Biochemist: Which surface of the target does this binder cover? The target is a VOC family protein from Eubacteriales, possibly just one domain of it, and the binder is a 76-residue minibinder.

Target sequence: MANERIQGCGFHHLALRVRDFDRSFAFYTQTLGFKLRTSWGEGDKHVALLDIGDGGCIELFAGGAETQPEGLFWHVAFKAADVDAAFAAARAAGAEEHIAPKDVLLGDGDVKIPARIAFVRGFDGELLEFFCEKE

Starting binder: GGYTVKVKEPTFKDPETLNNARIWYKLLGGKSDKRLRRIVEEDKSLREAFEAAAKNNGLKLTFDPKKKIITIEAAQ

Structural biologist: It covers a helix, a neighbouring strand and the loops around them. The structures and every gain, loss or tie we discuss are computational estimates, not measurements.

The binder's first helix lays I23, W24 and L27 across the target's F25 and strand residues L36 to S39. The binder's K31, in a loop, and R35 and R38, in the second helix, face the target's acidic D20 and D22. Its third helix rests L46, A49 and F50 against the target's helix.

Biochemist: Would K26R, in the binder's first helix, tighten or loosen the grip on the target?

Structural biologist: Neither, the prediction suggests. Lysine only grazes the target's S39, and arginine keeps both the charge and that marginal contact. A few neighbouring contacts shift, to no net effect, so we keep the starting design.

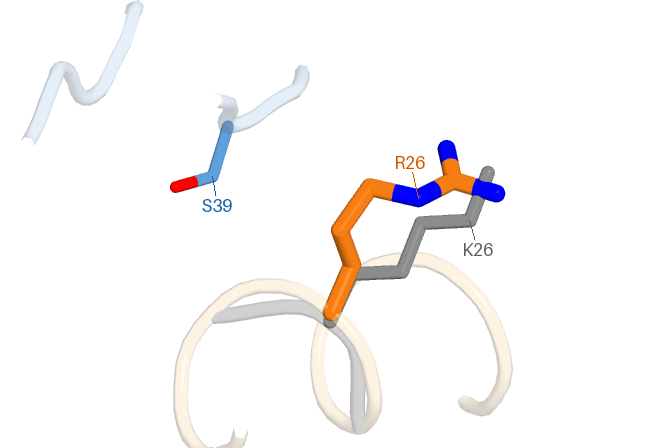
K26R beside the target's S39, with the old side chain in gray, the new one in orange and target residues in blue. Only one of the repeated predictions is pictured each time, with dashes for its possible hydrogen bonds; the text goes by what most predictions agree on, which may be fewer bonds.

Biochemist: Would the F50P variant hurt the binder's grip?

Structural biologist: Yes, it is predicted to weaken binding greatly. The binder's F50 lies against the target's D22 and F25, whereas the proline candidate cannot be placed reliably. Proline removes the aromatic surface and lacks the backbone NH that a helix needs, so both packing and fold may suffer.

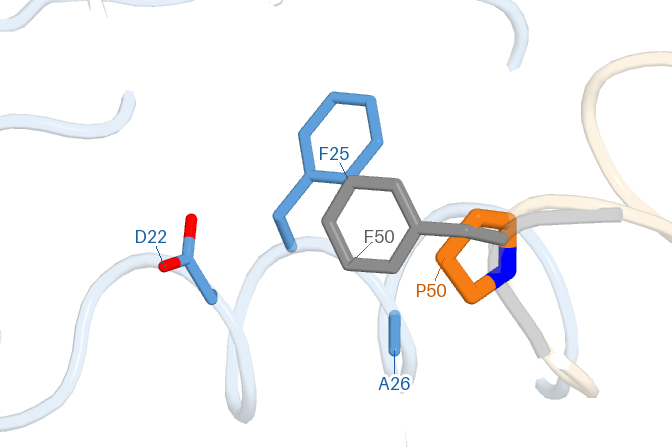
F50P laid onto the earlier design's pose, with the target's D22, F25 and A26.

Biochemist: Does R38Y render the binder less effective at binding?

Structural biologist: Yes, less effective in the model. The binder's R38 forms a salt bridge with the target's D20, while uncharged tyrosine finds no lasting partner. The binder's R35 picks up D20 but gives up its hydrogen bonds to the target's G43 and H46. I infer that one arginine cannot do both jobs.

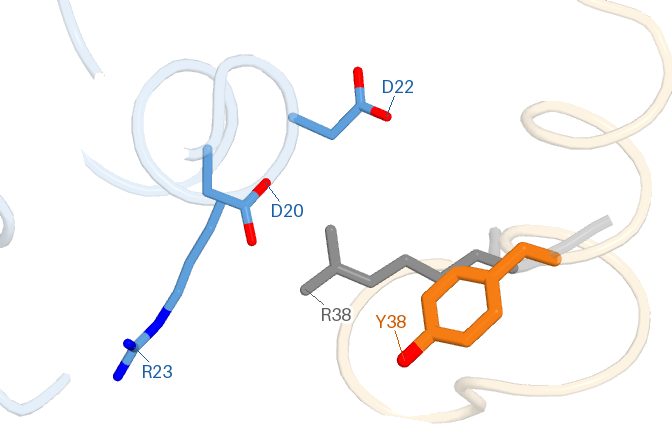
R38Y with the target's D20, D22 and R23.

Biochemist: Is N56A worth synthesizing if my goal is tighter binding?

Structural biologist: Probably not; predicted binding looks unchanged. In the binder's third helix, asparagine just brushes the target's T29 and K35. Alanine suits a helix and settles against K35, but that apparently adds too little, and the edit is left behind.

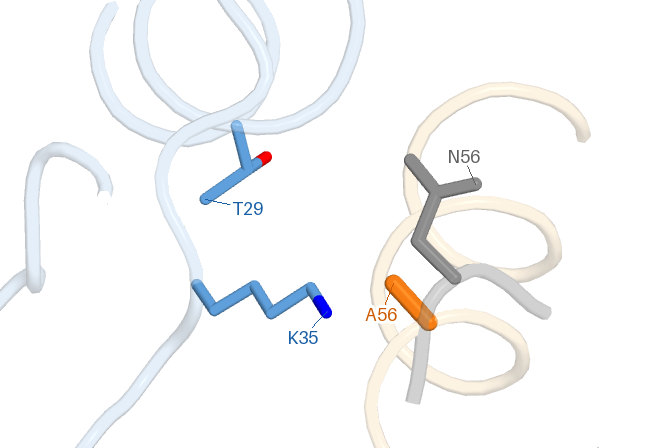
N56A with the target's T29 and K35.

Biochemist: Would R35N together with F50K tighten or loosen the grip?

Structural biologist: Loosen it sharply, by the prediction. The binder's R35 makes a salt bridge to the target's D22 and hydrogen bonds to H46 and the G43 backbone. The shorter asparagine manages only a hydrogen bond to D22. Lysine at binder position 50 pairs with D22 and still touches F25, but has no ring to pack there. The new salt bridge evidently does not cover the losses, though I cannot divide the blame between the edits.

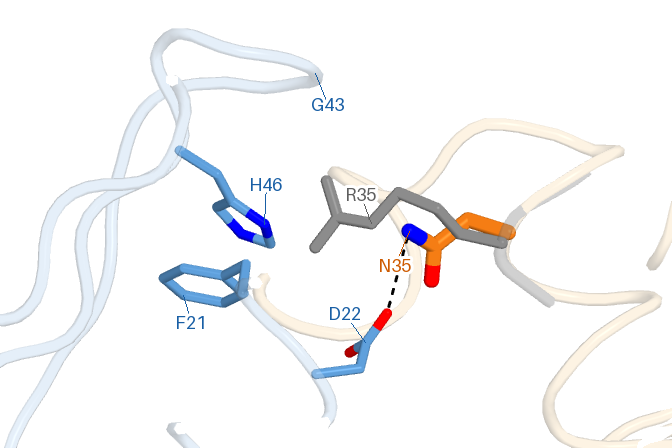
R35N with the target's F21, D22, G43 and H46.

Biochemist: Would L27P hurt the grip?

Structural biologist: Yes, binding is expected to be far weaker. The binder's L27 nestles against the target's F25, L36 and S39, and makes backbone hydrogen bonds with S39 and H46. With proline, no dependable binding arrangement emerges. It probably distorts the first helix as well as removing leucine's hydrophobic bulk.

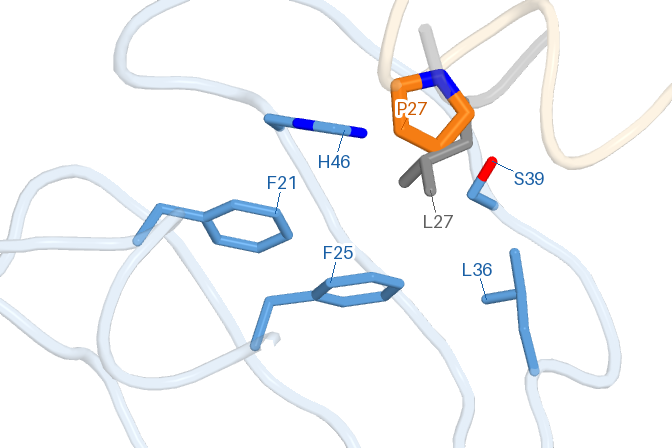
L27P with the target's F21, F25, L36, S39 and H46.

Biochemist: Do W24V and R35T together make the binder less effective?

Structural biologist: Yes, much less effective, as modelled. The binder's W24 covers the target's F25 and L36 with a broad ring that valine cannot match, and threonine lacks the reach and charge of R35. Either could matter, but the candidate's position is too uncertain to read new contacts.

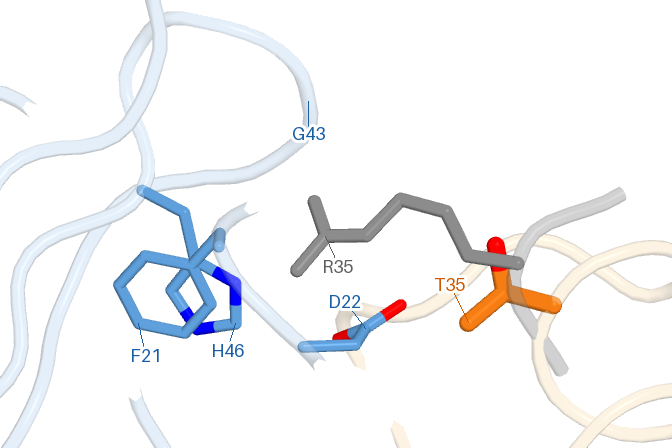
R35T, from the candidate also carrying W24V, with the target's F21, D22, G43 and H46.

Biochemist: Is R38A worth making for tighter binding?

Structural biologist: No, it is predicted to bind far worse. Alanine cannot replace the salt bridge to the target's D20. As with tyrosine, the binder's R35 takes up D20 and lets go of the target's G43 and H46, and here the binder's I39 also leaves D22. Both substitutions suggest that position 38 needs its positive charge, though the contacts hardly explain why alanine costs so much more.

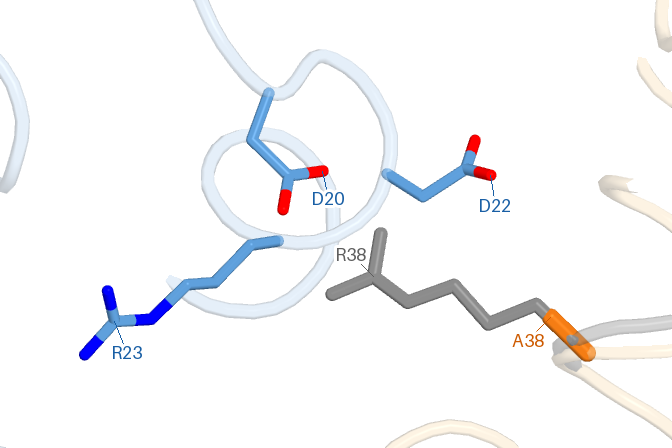
R38A with the target's D20, D22 and R23.

Biochemist: Would L27A with F50Q tighten or loosen the grip?

Structural biologist: The model has it loosening a great deal. Alanine only skims the target's L36, S39 and H46, and loses leucine's contact with F25. Glutamine still meets F25 but no longer packs against the target's D22. Thinning the hydrophobic cover around F25 is a plausible cause, although neither edit is tested alone.

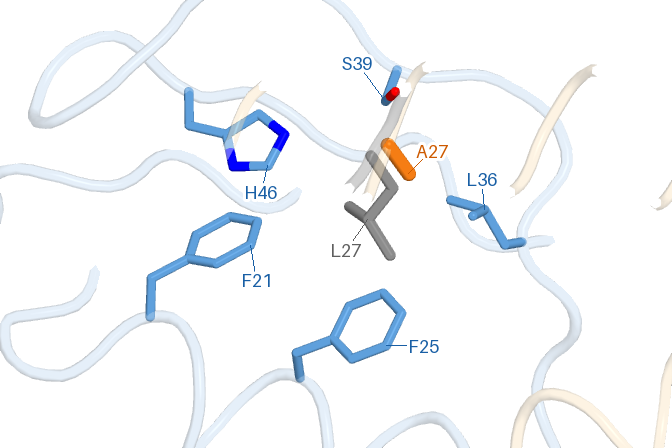
L27A, from the candidate also carrying F50Q, with the target's F21, F25, L36, S39 and H46.

Biochemist: Would K26L with F50Y hurt the grip?

Structural biologist: No, computed binding holds about steady. Leucine at binder position 26 stays peripheral, grazing the target's S39 and H46. Tyrosine preserves phenylalanine's packing against the target's D22 and F25, and its hydroxyl can supply the new hydrogen bond to D22. Other hydrogen bonds come and go. An aromatic ring seems to suit position 50, but the starting design remains the best design so far.

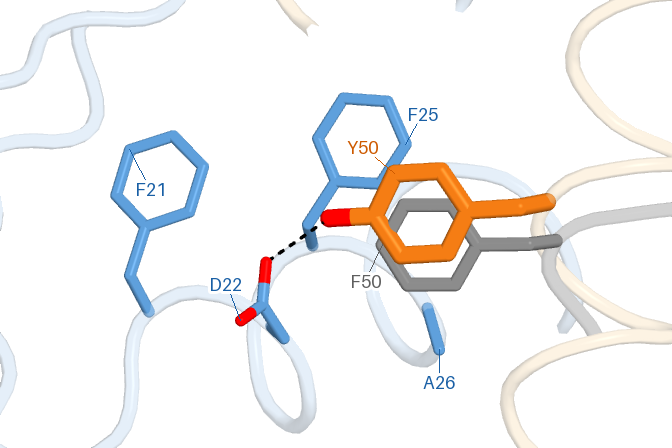
F50Y, from the candidate also carrying K26L, with the target's F21, D22, F25 and A26.

Biochemist: Does R35T on its own render the binder less effective?

Structural biologist: Yes, the prediction is for weaker binding. Threonine scarcely reaches the target's D22, so arginine's salt bridge and its hydrogen bonds to G43 and H46 disappear. The binder's K31 and I39 also stop packing against D22. This points to a need for a long, positive side chain. The earlier pairing fares worse still, suggesting that W24V adds damage of its own.

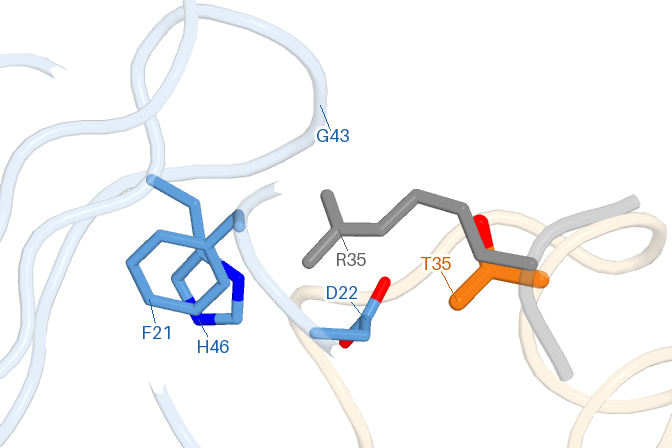
R35T with the target's F21, D22, G43 and H46.

Biochemist: Is the variant with K26A and A49T worth synthesizing?

Structural biologist: No, its predicted binding is much worse. Alanine at binder position 26 brushes the target's S39, as lysine does. Threonine at binder position 49 keeps alanine's contact with the target's Q30 and adds the target's A26. The contacts do not explain the drop. Threonine's branching may sit poorly in a helix, but either edit could be responsible.

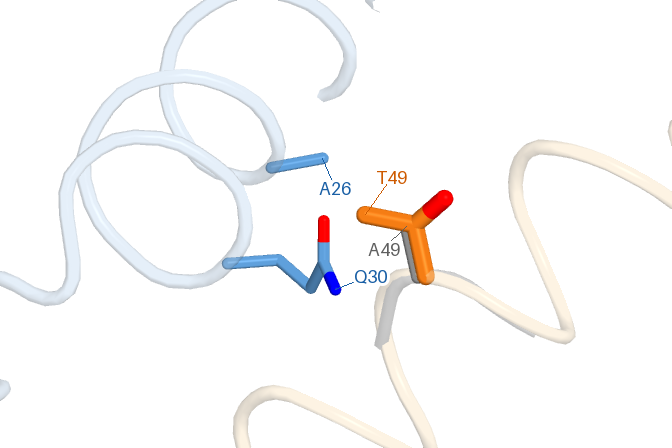
A49T, from the candidate also carrying K26A, with the target's A26 and Q30.

Biochemist: Would I23L with L46Y tighten or loosen the grip?

Structural biologist: Loosen it severely, according to the model. The binder's I23 fits against the target's L36, R37 and T38, and its L46 against the target's D22. Leucine changes the branching at one site and tyrosine adds bulk at the other. Either might spoil a close fit, but there is no trustworthy complex to inspect.

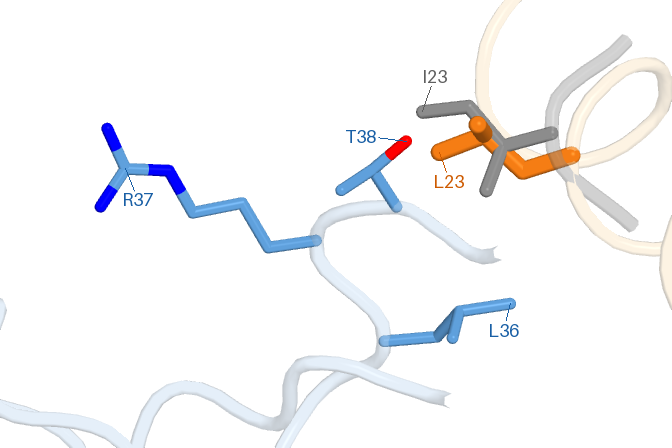
I23L, from the candidate also carrying L46Y, with the target's L36, R37 and T38.

Biochemist: Would K31M, in the binder's loop, hurt the grip?

Structural biologist: No, it is predicted to improve it. Lysine lies against the target's D22 and H46 and forms a salt bridge with D22. Methionine keeps only the H46 contact, while the binder's L27 gains the target's F21. The binder's R35 loses its bond to the target's G43, and the binder's I39 leaves D22.

Since R35 already pairs with D22, lysine's charge may be dispensable, and a flexible nonpolar chain avoids the cost of stripping water from a charged group. The K31M candidate becomes the best design so far.

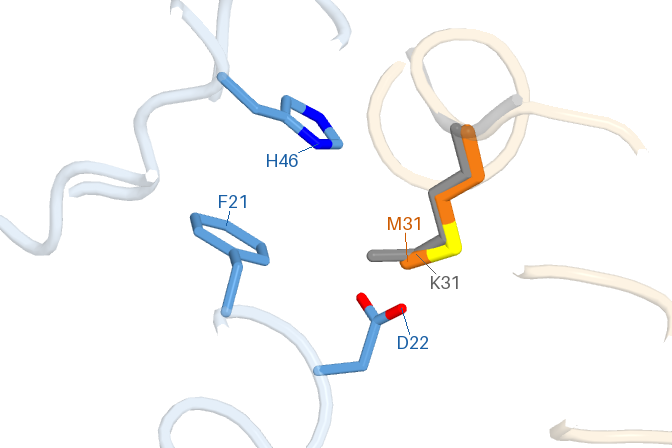
K31M with the target's F21, D22 and H46.

Biochemist: On that background, do K26R and N57Q render the binder less effective?

Structural biologist: No, far more effective in the prediction. Where lysine grazes the target's S39, arginine now lies against W40 and hydrogen bonds to the G41 backbone. Its flat, charged end is well suited to an aromatic neighbour. In the third helix, glutamine retains asparagine's hydrogen bond to the target's L36 backbone and, being longer, adds packing against K35 and L36. The binder's A53 also gains the target's Q30.

K26R alone makes no difference in the starting design, so the gain may come from N57Q or from the edits cooperating, perhaps with M31. Both are carried forward.

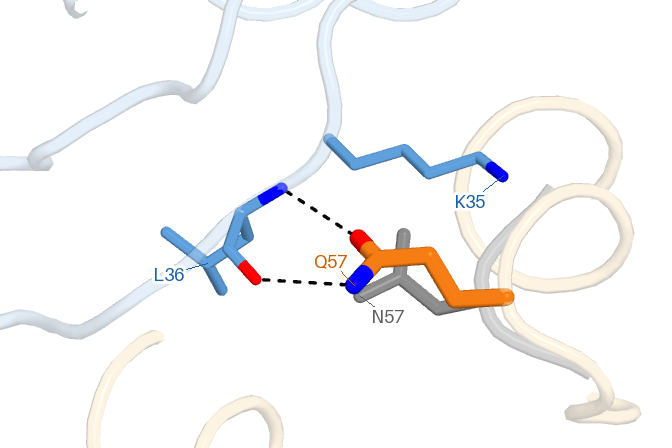
N57Q, from the candidate also carrying K26R, with the target's K35 and L36.

Biochemist: Is adding I23E and R35I worthwhile for tighter binding?

Structural biologist: No, expect far worse binding than the best design so far. Glutamate puts a charge where isoleucine packs along the target's L36 to T38. Isoleucine at binder position 35 cannot reproduce arginine's bonds to the target's D22 and H46. Both look costly, but the candidate has no convincing placement to check that against.

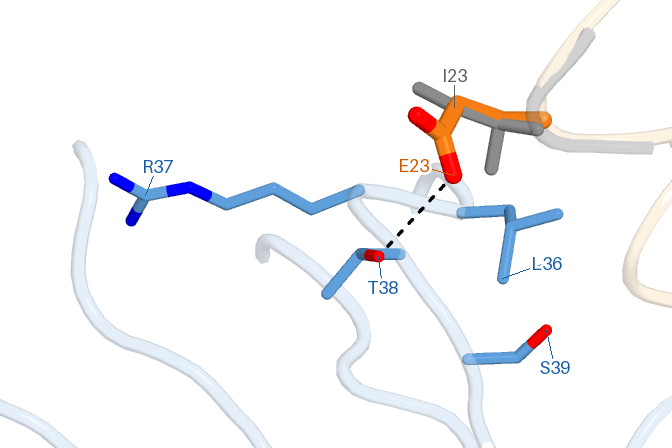
I23E, from the candidate also carrying R35I, with the target's L36, R37, T38 and S39.

Biochemist: Would R38Q with A53K tighten or loosen the grip?

Structural biologist: Loosen it greatly, the model predicts. Neutral glutamine cannot form the salt bridge to the target's D20. The binder's A53 sits close against the target's T29 and Q30, where a long lysine may not fit. The complex is again poorly defined, so these remain inferences, and neither edit is kept.

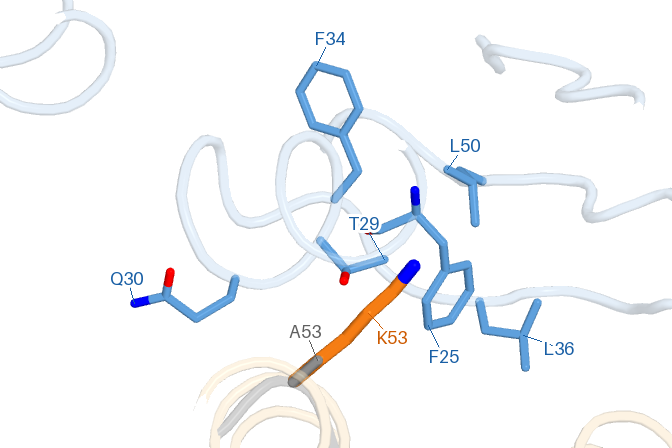
A53K, from the candidate also carrying R38Q, laid onto the earlier design's pose with the target's F25, T29, Q30, F34, L36 and L50.

Biochemist: Which design comes out best overall?

Structural biologist: The one carrying K26R, K31M and N57Q. It is predicted to bind far better than the start, and its interface is modelled with confidence.

Final binder: GGYTVKVKEPTFKDPETLNNARIWYRLLGGMSDKRLRRIVEEDKSLREAFEAAAKNQGLKLTFDPKKKIITIEAAQ

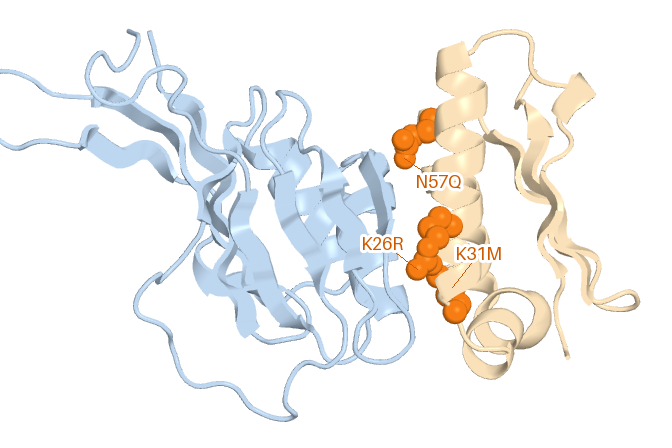
The whole final complex, with the target in pale blue, the binder in pale orange and the side chains that differ from the start as orange spheres.

Biochemist: So what does this target want from a binder?

Structural biologist: The predictions favor hydrophobic cover over the target's F25 and L36 region, supplied by the binder's I23, W24 and L27 and an aromatic ring at 50. They favor arginines at binder positions 35 and 38 for the target's D22 and D20, and methionine over lysine at 31, beside the target's H46. At the edges, they favor the binder's R26 and Q57 in combination, reaching the target's W40 and G41 on one side and K35 and L36 on the other.

They argue against proline in the contacting helices and against replacing either acid-facing arginine with a neutral residue. More tentatively, since the evidence comes from paired edits, they discourage shrinking, reshaping or charging the hydrophobic side chains, and enlarging the binder's A49 and A53 where they rest against the target's helix.